Interviewer: The target is the bacterial small ribosomal subunit protein bS20: MPNHKSAEKRERQNKIRNAVNTSNRTRLRSQIRSLRSVIAAGNASEAQTVLSQTVSIIDKAVQKGVLHRNTAARHKARLTVRVNAIAAK

The starting nanobody, numbered sequentially like the target, is: QVQLVESVGGLVQPGDSLRLSCAASGPGAIAYIMAWFRQVPGKEREFVSHIDFDGNANYADSVEGRFTISRDSAKRTVYLQMNTLAPEDTAAYYCAAGNFLFGPLSRPSDYESWGQGTLVTVSS

A model of the two together, with the target as the first chain:
């Protein structure tokens, strides 16, 4: 009886945690796509604004364990280069 | 920062449909998660729906199947199609936008920008 209730609680907590992490990953992916869309449109001023927002979200995603720090650094570096390139045009 | 302007609401009869829109302007608007909330006087704002850049949507249980949130191709206007309206849907409807959100995104505190609200009345 006690082991069964403990296993049910652990399983329920794992399901809740997995659902939240999946939603957070989906939203992070969506945010990065929004920046890529602005970059593709060539709007340098809007791209710089969305880049700042995206970097903040990526950093928070690392803090929350949604994203590994090495992956985060790669995203930030690549996106920053692309935004700077359209600003230089 | 982002400014949100809702369409004019309306007075409708039970069973009618109504479509609300919210235009977002300002830098970075396309990147925002957009949401609708509603408020009956004397109560707290109640979550209705939200939508992200890719069109992934979530709904409150009370409106799922009757209301549909959508976003235009430019990602600057969000819509709320409200079908099969009932008197309990009478409220001020608010458009909201947020950028740094994790979690369920169903609380007013999850959103940083708000429209002025628009009244929808469903006659009894």
């Amino acid at each position: 009886m006690p082991n069964h209730k403990s296993a049910e609680k652990r399983e329920r907590q794992n399901k809740i945690r997995n659902a939240v992490n999946t939603s957070n990953r989906t939203r992070l992916r969506s945010q990065i796509r929004s920046l890529r869309s602005v970059i593709a449109a060539g709007n340098a001023s809007e791209a710089q604004t969305v880049l700042s927002q995206t970097v903040s979200i990526i950093d928070k995603a690392v803090q929350k364990g949604v994203l590994h720090r090495n992956t985060a650094a790669r995203h930030k570096a690549r996106l920053t280069v692309r935004v700077n390139a359209i600003a230089a045009k | 920062q982002v400014q949100l302007v809702e369409s004019v609401g309306g007075l409708v009869q039970p069973g009618d449909s109504l479509r609300l829109s919210c235009a977002a302007s300002g830098p970075g608007a396309i990147a925002y998660i957009m949401a609708w909330f509603r408020q009956v006087p004397g109560k707290e704002r109640e979550f209705v729906s939200h939508i992200d850049f890719d069109g992934n949507a979530n709904y409150a249980d009370s409106v799922e199947g009757r209301f549909t949130i959508s976003r235009d191709s430019a990602k600057r206007t969000v819509y709320l199609q409200m079908n099969t309206l009932a008197p309990e849907d009478t409220a001020a409807y608010y458009c909201a936008a947020g950028n740094f959100l994790f979690g369920p995104l169903s609380r007013p505190s999850d959103y940083e920008s708000w429209g002025q609200g628009t009244l929808v009345t469903v006659s009894s």

Designer: All the structures here come from a model, and the effects on binding are predicted from them rather than measured.

Interviewer: What does the first trial, p.Asn99Lys/p.Phe102Ala in the binder's CDR3, do?

Designer: It is predicted to be strongly deleterious. In the starting design, Asn99 rests against target Gln53, while Phe102 lies against target Asn24, Ile57, Lys60, Ala61 and Lys64. The variant has no reliable pose. Removing such a well-surrounded ring is a plausible cause, though the lysine may contribute. The starting design remains the reference, the best so far, on which the next trial is built.

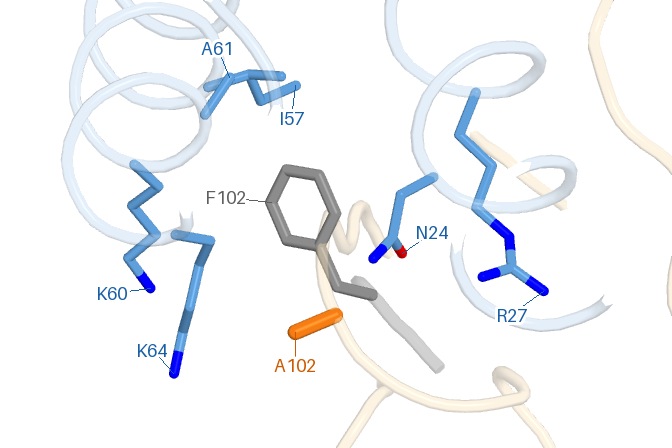
The p.Phe102Ala site with target Asn24, Ile57, Lys60, Ala61 and Lys64, showing the old side chain in gray, the new one in orange and target residues in blue. Each close-up shows one of several predicted models, with close polar atoms joined by dashes; a bond that most other predictions lack is treated as absent in the text.

Interviewer: How about p.Asn99Gly/p.Gly103Ala, in the same loop?

Designer: That variant is less likely to bind, by the model, and cannot be placed with confidence. It removes the side chain that meets target Gln53 and adds a methyl group at binder position 103, whose backbone hydrogen-bonds to target Asn24 and Arg27. Glycine permits close approaches and unusual backbone angles, which those bonds may need.

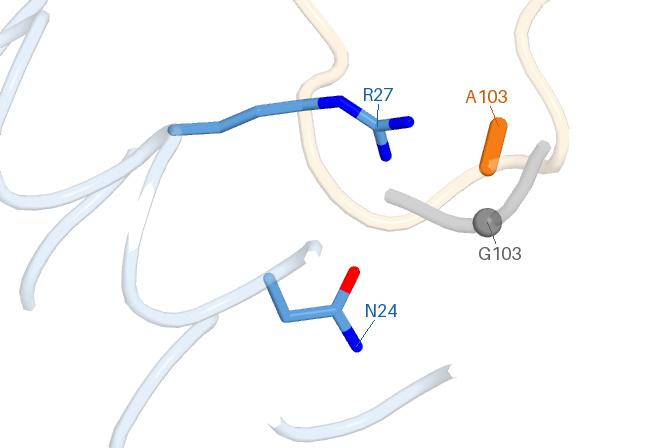
The p.Gly103Ala site with target Asn24 and Arg27, with the variant laid onto the reference pose.

Interviewer: What happens with p.Phe100Val/p.Leu105Met, also in CDR3?

Designer: The pair is predicted to be beneficial and becomes the reference. Binder Phe100 contacts target Gln53, Ser56 and Ile57, whereas the smaller valine sits against Arg27 and Ile57. Met105 keeps the leucine's contact with target Arg27. Binder Asn99 stops packing against target Gln53, though a hydrogen bond links them. A compact hydrophobic group may fit better between the target's helices, but the flexible methionine could share the credit.

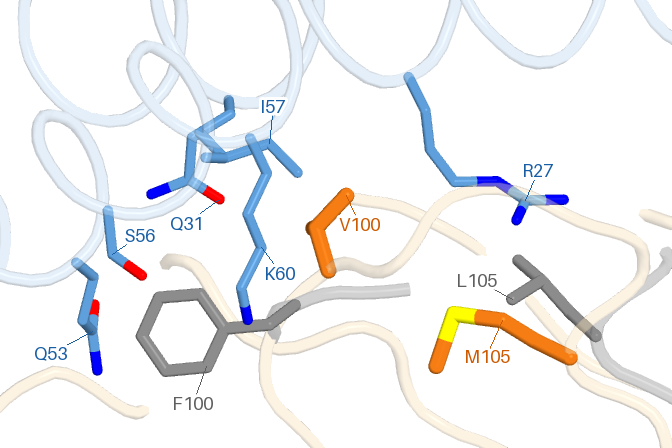
The p.Phe100Val/p.Leu105Met sites with target Arg27, Gln31, Gln53, Ser56, Ile57 and Lys60.

Interviewer: And p.Pro27Thr/p.Asn99Thr, spanning CDR1 and CDR3?

Designer: By the model, this makes binding less likely. Binder Thr27 keeps the proline's contact with target Thr49 and adds one with Glu46. Binder Thr99 touches target Gln53 without the asparagine's hydrogen bond. Losing the proline's rigidity or changing the fit at position 99 might outweigh the added contact, and neither substitution is kept.

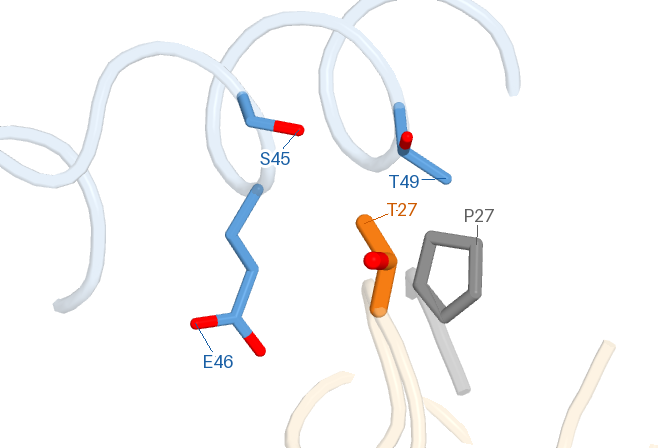
The p.Pro27Thr site with target Ser45, Glu46 and Thr49.

Interviewer: What comes of p.Phe53Leu/p.Gly103Glu, in CDR2 and CDR3?

Designer: The prediction is strongly deleterious. Binder Phe53 lies along target Arg33, Ser34 and Ser37 and makes a backbone hydrogen bond to Ser30; leucine only leans on Ser30 and Gln31. Binder Glu103 gains a hydrogen bond to target Ser23 and a salt bridge to Arg27, but gives up the glycine's backbone bonds. Contacts also shift elsewhere: binder Tyr32 bonds to target Gln53, and binder Val100 leaves target Arg27. The new polar contacts apparently cannot make up for the original fit.

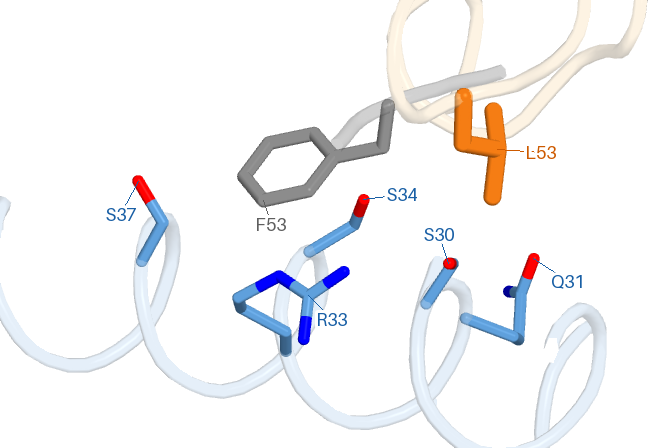
The p.Phe53Leu site with target Ser30, Gln31, Arg33, Ser34 and Ser37.

Interviewer: How does p.Gly28Phe/p.Phe53Trp fare?

Designer: It is far less likely to bind, by the model, and no dependable pose emerges. Gly28, in CDR1, only grazes target Glu46, Thr49, Val50 and Gln53, while binder Phe53 already fits against a target helix. Both substitutions add bulk, so crowding at either site is a reasonable guess.

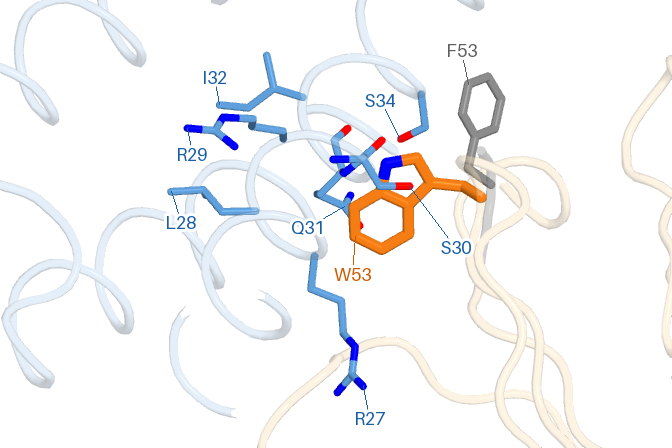
The p.Phe53Trp site with target Arg27, Ser30, Gln31 and Ser34, with the variant laid onto the reference pose.

Interviewer: What about p.Asn99Arg?

Designer: This substitution is predicted to be beneficial, and it joins Val100 and Met105 in the reference. The asparagine hydrogen-bonds to target Gln53, and the arginine packs against that residue instead. Its long side chain may offer a better surface there. No salt bridge appears, and the contacts alone do not fully explain the gain.

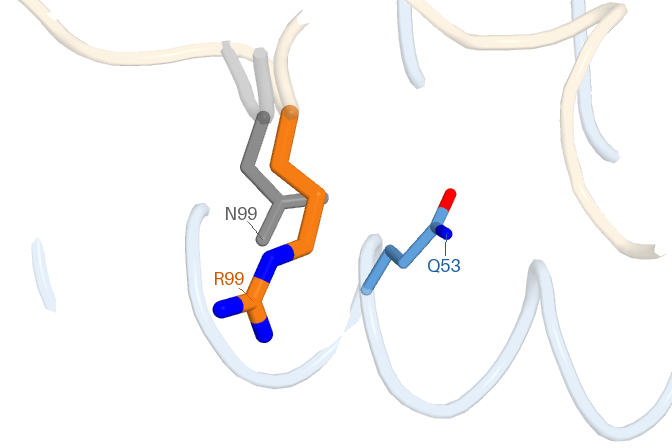
The p.Asn99Arg site with target Gln53.

Interviewer: What is the prediction for p.Val100Phe/p.Phe102Ile?

Designer: Strongly deleterious, with no trustworthy placement on the target. In the reference, binder Val100 nestles against target Arg27, Gln31 and Ile57, and binder Phe102 covers the neighbouring patch. Restoring the ring at 100 reverses part of an earlier favorable pair, while isoleucine removes the flat aromatic face at 102. Where the ring sits in this loop seems to matter.

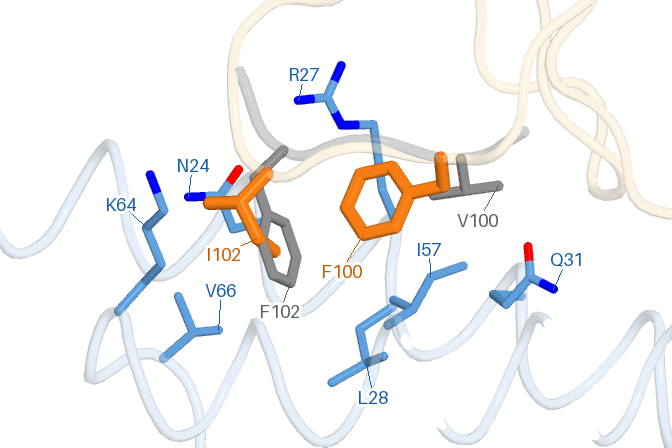
The p.Val100Phe/p.Phe102Ile sites with target Asn24, Arg27, Leu28, Gln31, Ile57 and Lys64.

Interviewer: And p.Asp54Ile/p.Arg99Ile, in CDR2 and CDR3?

Designer: Binding becomes much less likely, by the model. Binder Asp54 touches target Ser30, makes a backbone hydrogen bond to it, and forms a salt bridge with Arg33. Isoleucine cannot supply that charge, and the other substitution removes the arginine beside target Gln53. The pose is uncertain, but hydrophobic branches may suit these polar neighbours poorly.

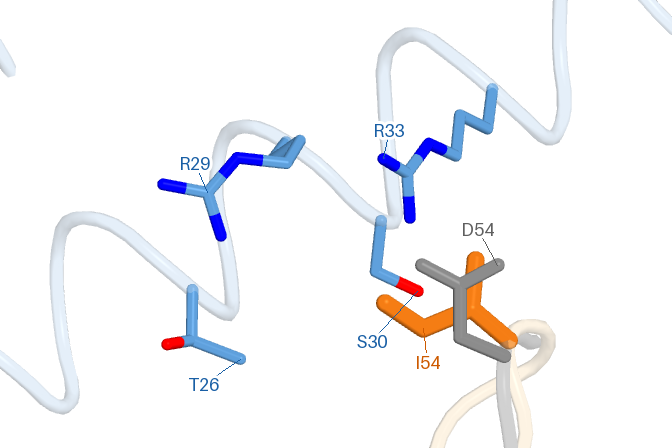
The p.Asp54Ile site with target Thr26, Arg29, Ser30 and Arg33, with the variant laid onto the reference pose.

Interviewer: How does p.Asp54Asn/p.Phe102Tyr turn out?

Designer: It is predicted to be strongly deleterious, although both changes are chemically modest. Asparagine removes the charge facing target Arg33. Tyrosine adds a hydroxyl to the ring beside target Ile57 and Ala61, where it might lack room or a bonding partner. With no credible pose and both changes made together, either could be responsible.

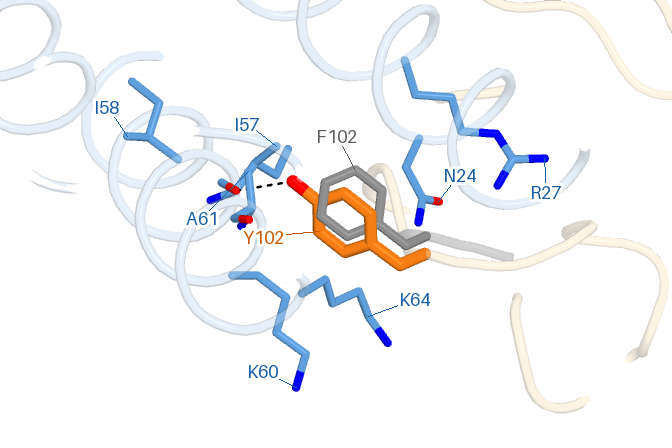
The p.Phe102Tyr site with target Asn24, Ile57, Lys60, Ala61 and Lys64.

Interviewer: What does p.Asn58Asp do in CDR2?

Designer: Its predicted effect is neutral, so the reference stands. Binder Asn58 has no consistent target contact, and the aspartate only brushes target Arg27, without a salt bridge. Binder Pro27 also loses its contact with target Thr49. Position 58 seems too peripheral for this charge to matter much.

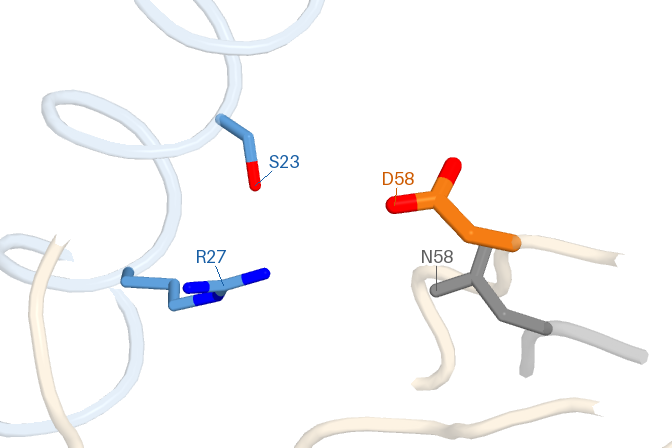
The p.Asn58Asp site with target Ser23 and Arg27.

Interviewer: And p.Gly28Tyr/p.Leu101Ile, in CDR1 and CDR3?

Designer: The model makes this variant far less likely to bind and leaves its pose unresolved. Binder Leu101 makes a backbone hydrogen bond to target Arg27, which isoleucine, branching closer to the backbone, could disturb. A large ring also replaces binder Gly28 again, suggesting limited room there, though neither trial isolates that effect.

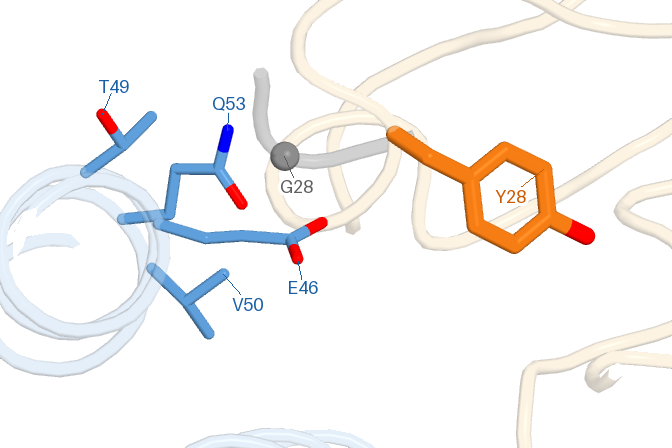
The p.Gly28Tyr site with target Glu46, Thr49, Val50 and Gln53, with the variant laid onto the reference pose.

Interviewer: What follows from p.Phe102Ile/p.Gly103Thr?

Designer: The pair is predicted to be deleterious. Binder Ile102 reaches the same target residues as the phenylalanine and adds a backbone hydrogen bond to Lys64. Binder Thr103 retains the backbone bond to target Arg27 but loses the one to Asn24. Elsewhere, binder Asn56 meets target Thr26, and binder Pro27 leaves target Thr49. The lost bond may be costly, or isoleucine may fill the patch less well than a ring.

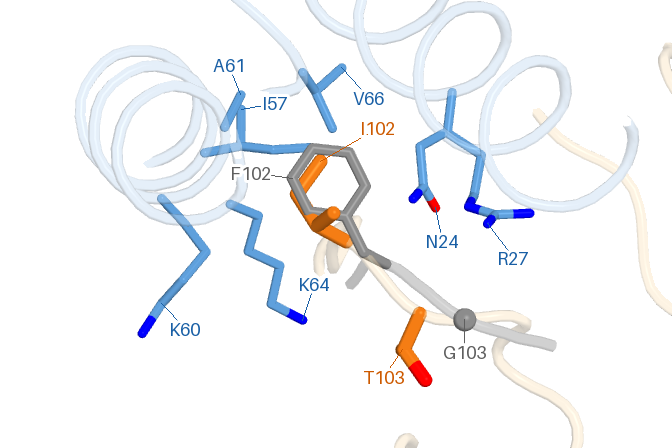
The p.Phe102Ile/p.Gly103Thr sites with target Asn24, Arg27, Ile57, Lys60, Ala61 and Lys64.

Interviewer: How about p.Asp52Val/p.Leu101Asp, in CDR2 and CDR3?

Designer: This design is more likely to bind, by the model, and becomes the reference. Binder Val52 stays against target Ser30 without the aspartate's hydrogen bond, while binder Asp54 gains a bond to that serine. Binder Asp101 keeps the backbone bond to target Arg27 and now lies against Lys60, forming a salt bridge. Binder Phe102 also reaches target Leu28.

Some packing is lost: binder Ile30 loosens from target Val38, and binder Ile33 and Met105 from target Arg27. The new charge pair is an appealing explanation for the gain, but its effect cannot be separated from the valine's.

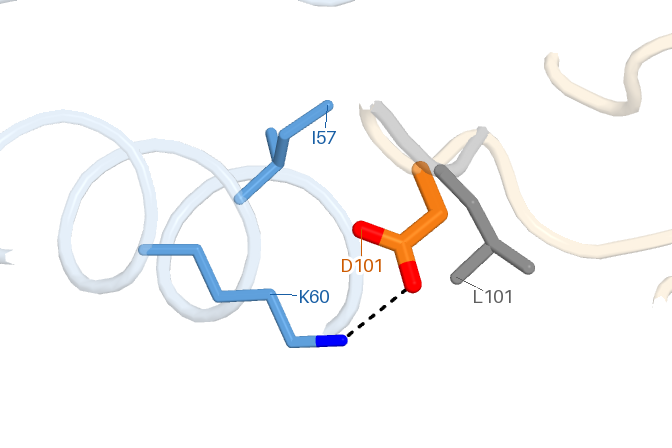
The p.Leu101Asp site with target Ile57 and Lys60.

Interviewer: What happens with p.Ala31Gln/p.Gly103Asp?

Designer: A strongly deleterious effect is predicted, and the binder finds no convincing pose. Ala31, in CDR1, sets its methyl group against target Val50, and binder Gly103 supplies the backbone bonds to target Asn24 and Arg27. Larger polar side chains may not fit at one or both of these close approaches.

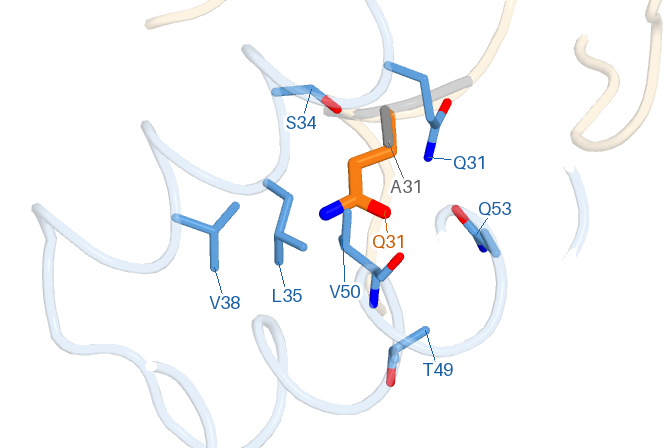
The p.Ala31Gln site with target Ser34, Leu35, Val38, Val50 and Gln53, with the variant laid onto the reference pose.

Interviewer: And p.Asn58Asp/p.Met105Asp?

Designer: That variant is much less likely to bind, by the model. Binder residue 58 skims target Arg27 before and after, while Asp105 turns the methionine's faint contact with that arginine into a salt bridge. However, binder Asp101 loses its backbone bond to the same arginine, and binder Asp54 loses a hydrogen bond to target Ser30. Since p.Asn58Asp alone is predicted to be neutral on an earlier reference, suspicion falls on Asp105 or the combined charges, which may draw the arginine out of position.

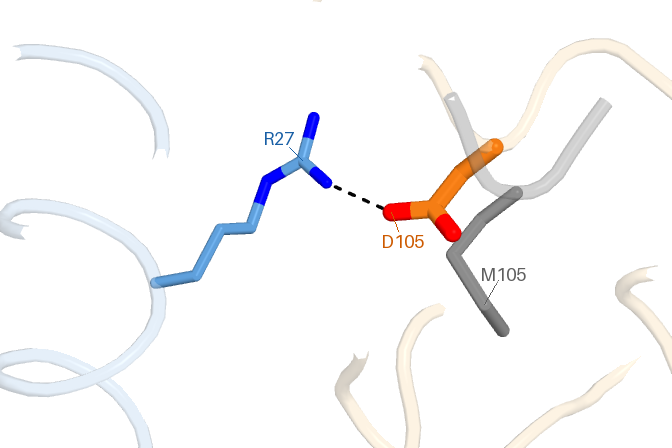
The p.Met105Asp site with target Arg27.

Interviewer: What does p.Ile30Gly/p.Asn58Lys do, in CDR1 and CDR2?

Designer: It is predicted to be deleterious. Binder Ile30 lightly touches target Ser37, Val38 and Glu46, and glycine keeps only a faint contact with Glu46. Binder Lys58 has no stable partner, and binder Asp54 again loses a hydrogen bond to target Ser30. Glycine may loosen CDR1, or lysine may be repelled by target Arg27, but such slight contacts leave the cause open.

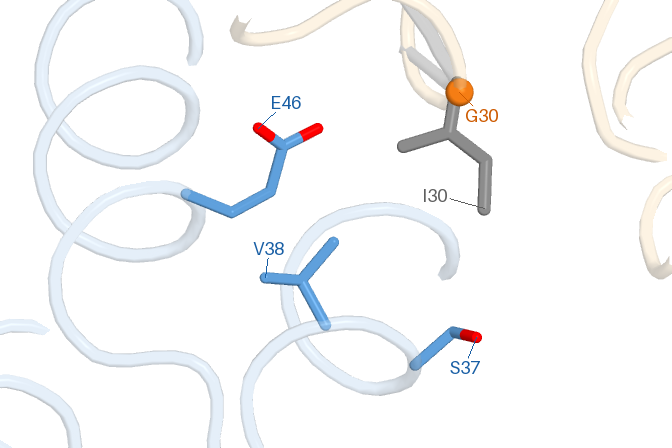
The p.Ile30Gly site with target Ser37, Val38 and Glu46.

Interviewer: Which design comes out best overall?

Designer: The one carrying p.Asp52Val/p.Asn99Arg/p.Phe100Val/p.Leu101Asp/p.Leu105Met. By the model, it is far more likely to bind than the starting nanobody, and its interface is predicted with confidence. Its sequence is: QVQLVESVGGLVQPGDSLRLSCAASGPGAIAYIMAWFRQVPGKEREFVSHIVFDGNANYADSVEGRFTISRDSAKRTVYLQMNTLAPEDTAAYYCAAGRVDFGPMSRPSDYESWGQGTLVTVSS

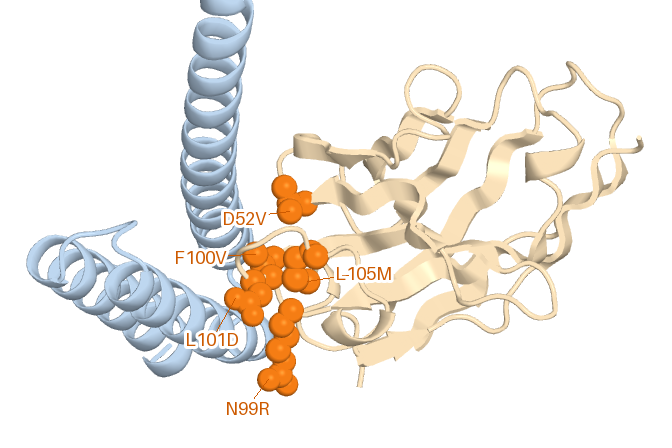
The whole final complex, with the target in pale blue, the binder in pale orange and the side chains that differ from the start as orange spheres.

Interviewer: So what does this target want from a binder?

Designer: The predictions favor a CDR3 that fits closely against the target's helices. That means a compact hydrophobic Val100 against target Arg27, Gln31 and Ile57, and an acidic Asp101 paired with target Lys60. Phe102 spreads over target Asn24, Leu28, Ile57, Lys60, Ala61 and Lys64, and Gly103 bonds through its backbone to target Asn24 and Arg27. Arginine at binder position 99 is the only substitution predicted to help on its own, although it is not among the final design's main contacts.

In CDR2, they favor Phe53 along target Arg33, Ser34 and Ser37, with a small Val52 and a hydrogen-bonding Asp54 at target Ser30, and Asn56 against target Thr26. The binder's small Ala31 on target Val50 and its framework Arg76, paired with target Glu46, complete the interface.

The predictions disfavor bulk at binder positions 28, 31 and 103, and replacing Phe53, Asp54 or Phe102, though all that evidence comes from paired substitutions. They also caution against adding acids simply because the target is basic. Both variants that gain a salt bridge to target Arg27 lose backbone hydrogen bonds to it and are predicted to be far less likely to bind, whereas the favored design pairs with target Lys60 and keeps those bonds intact.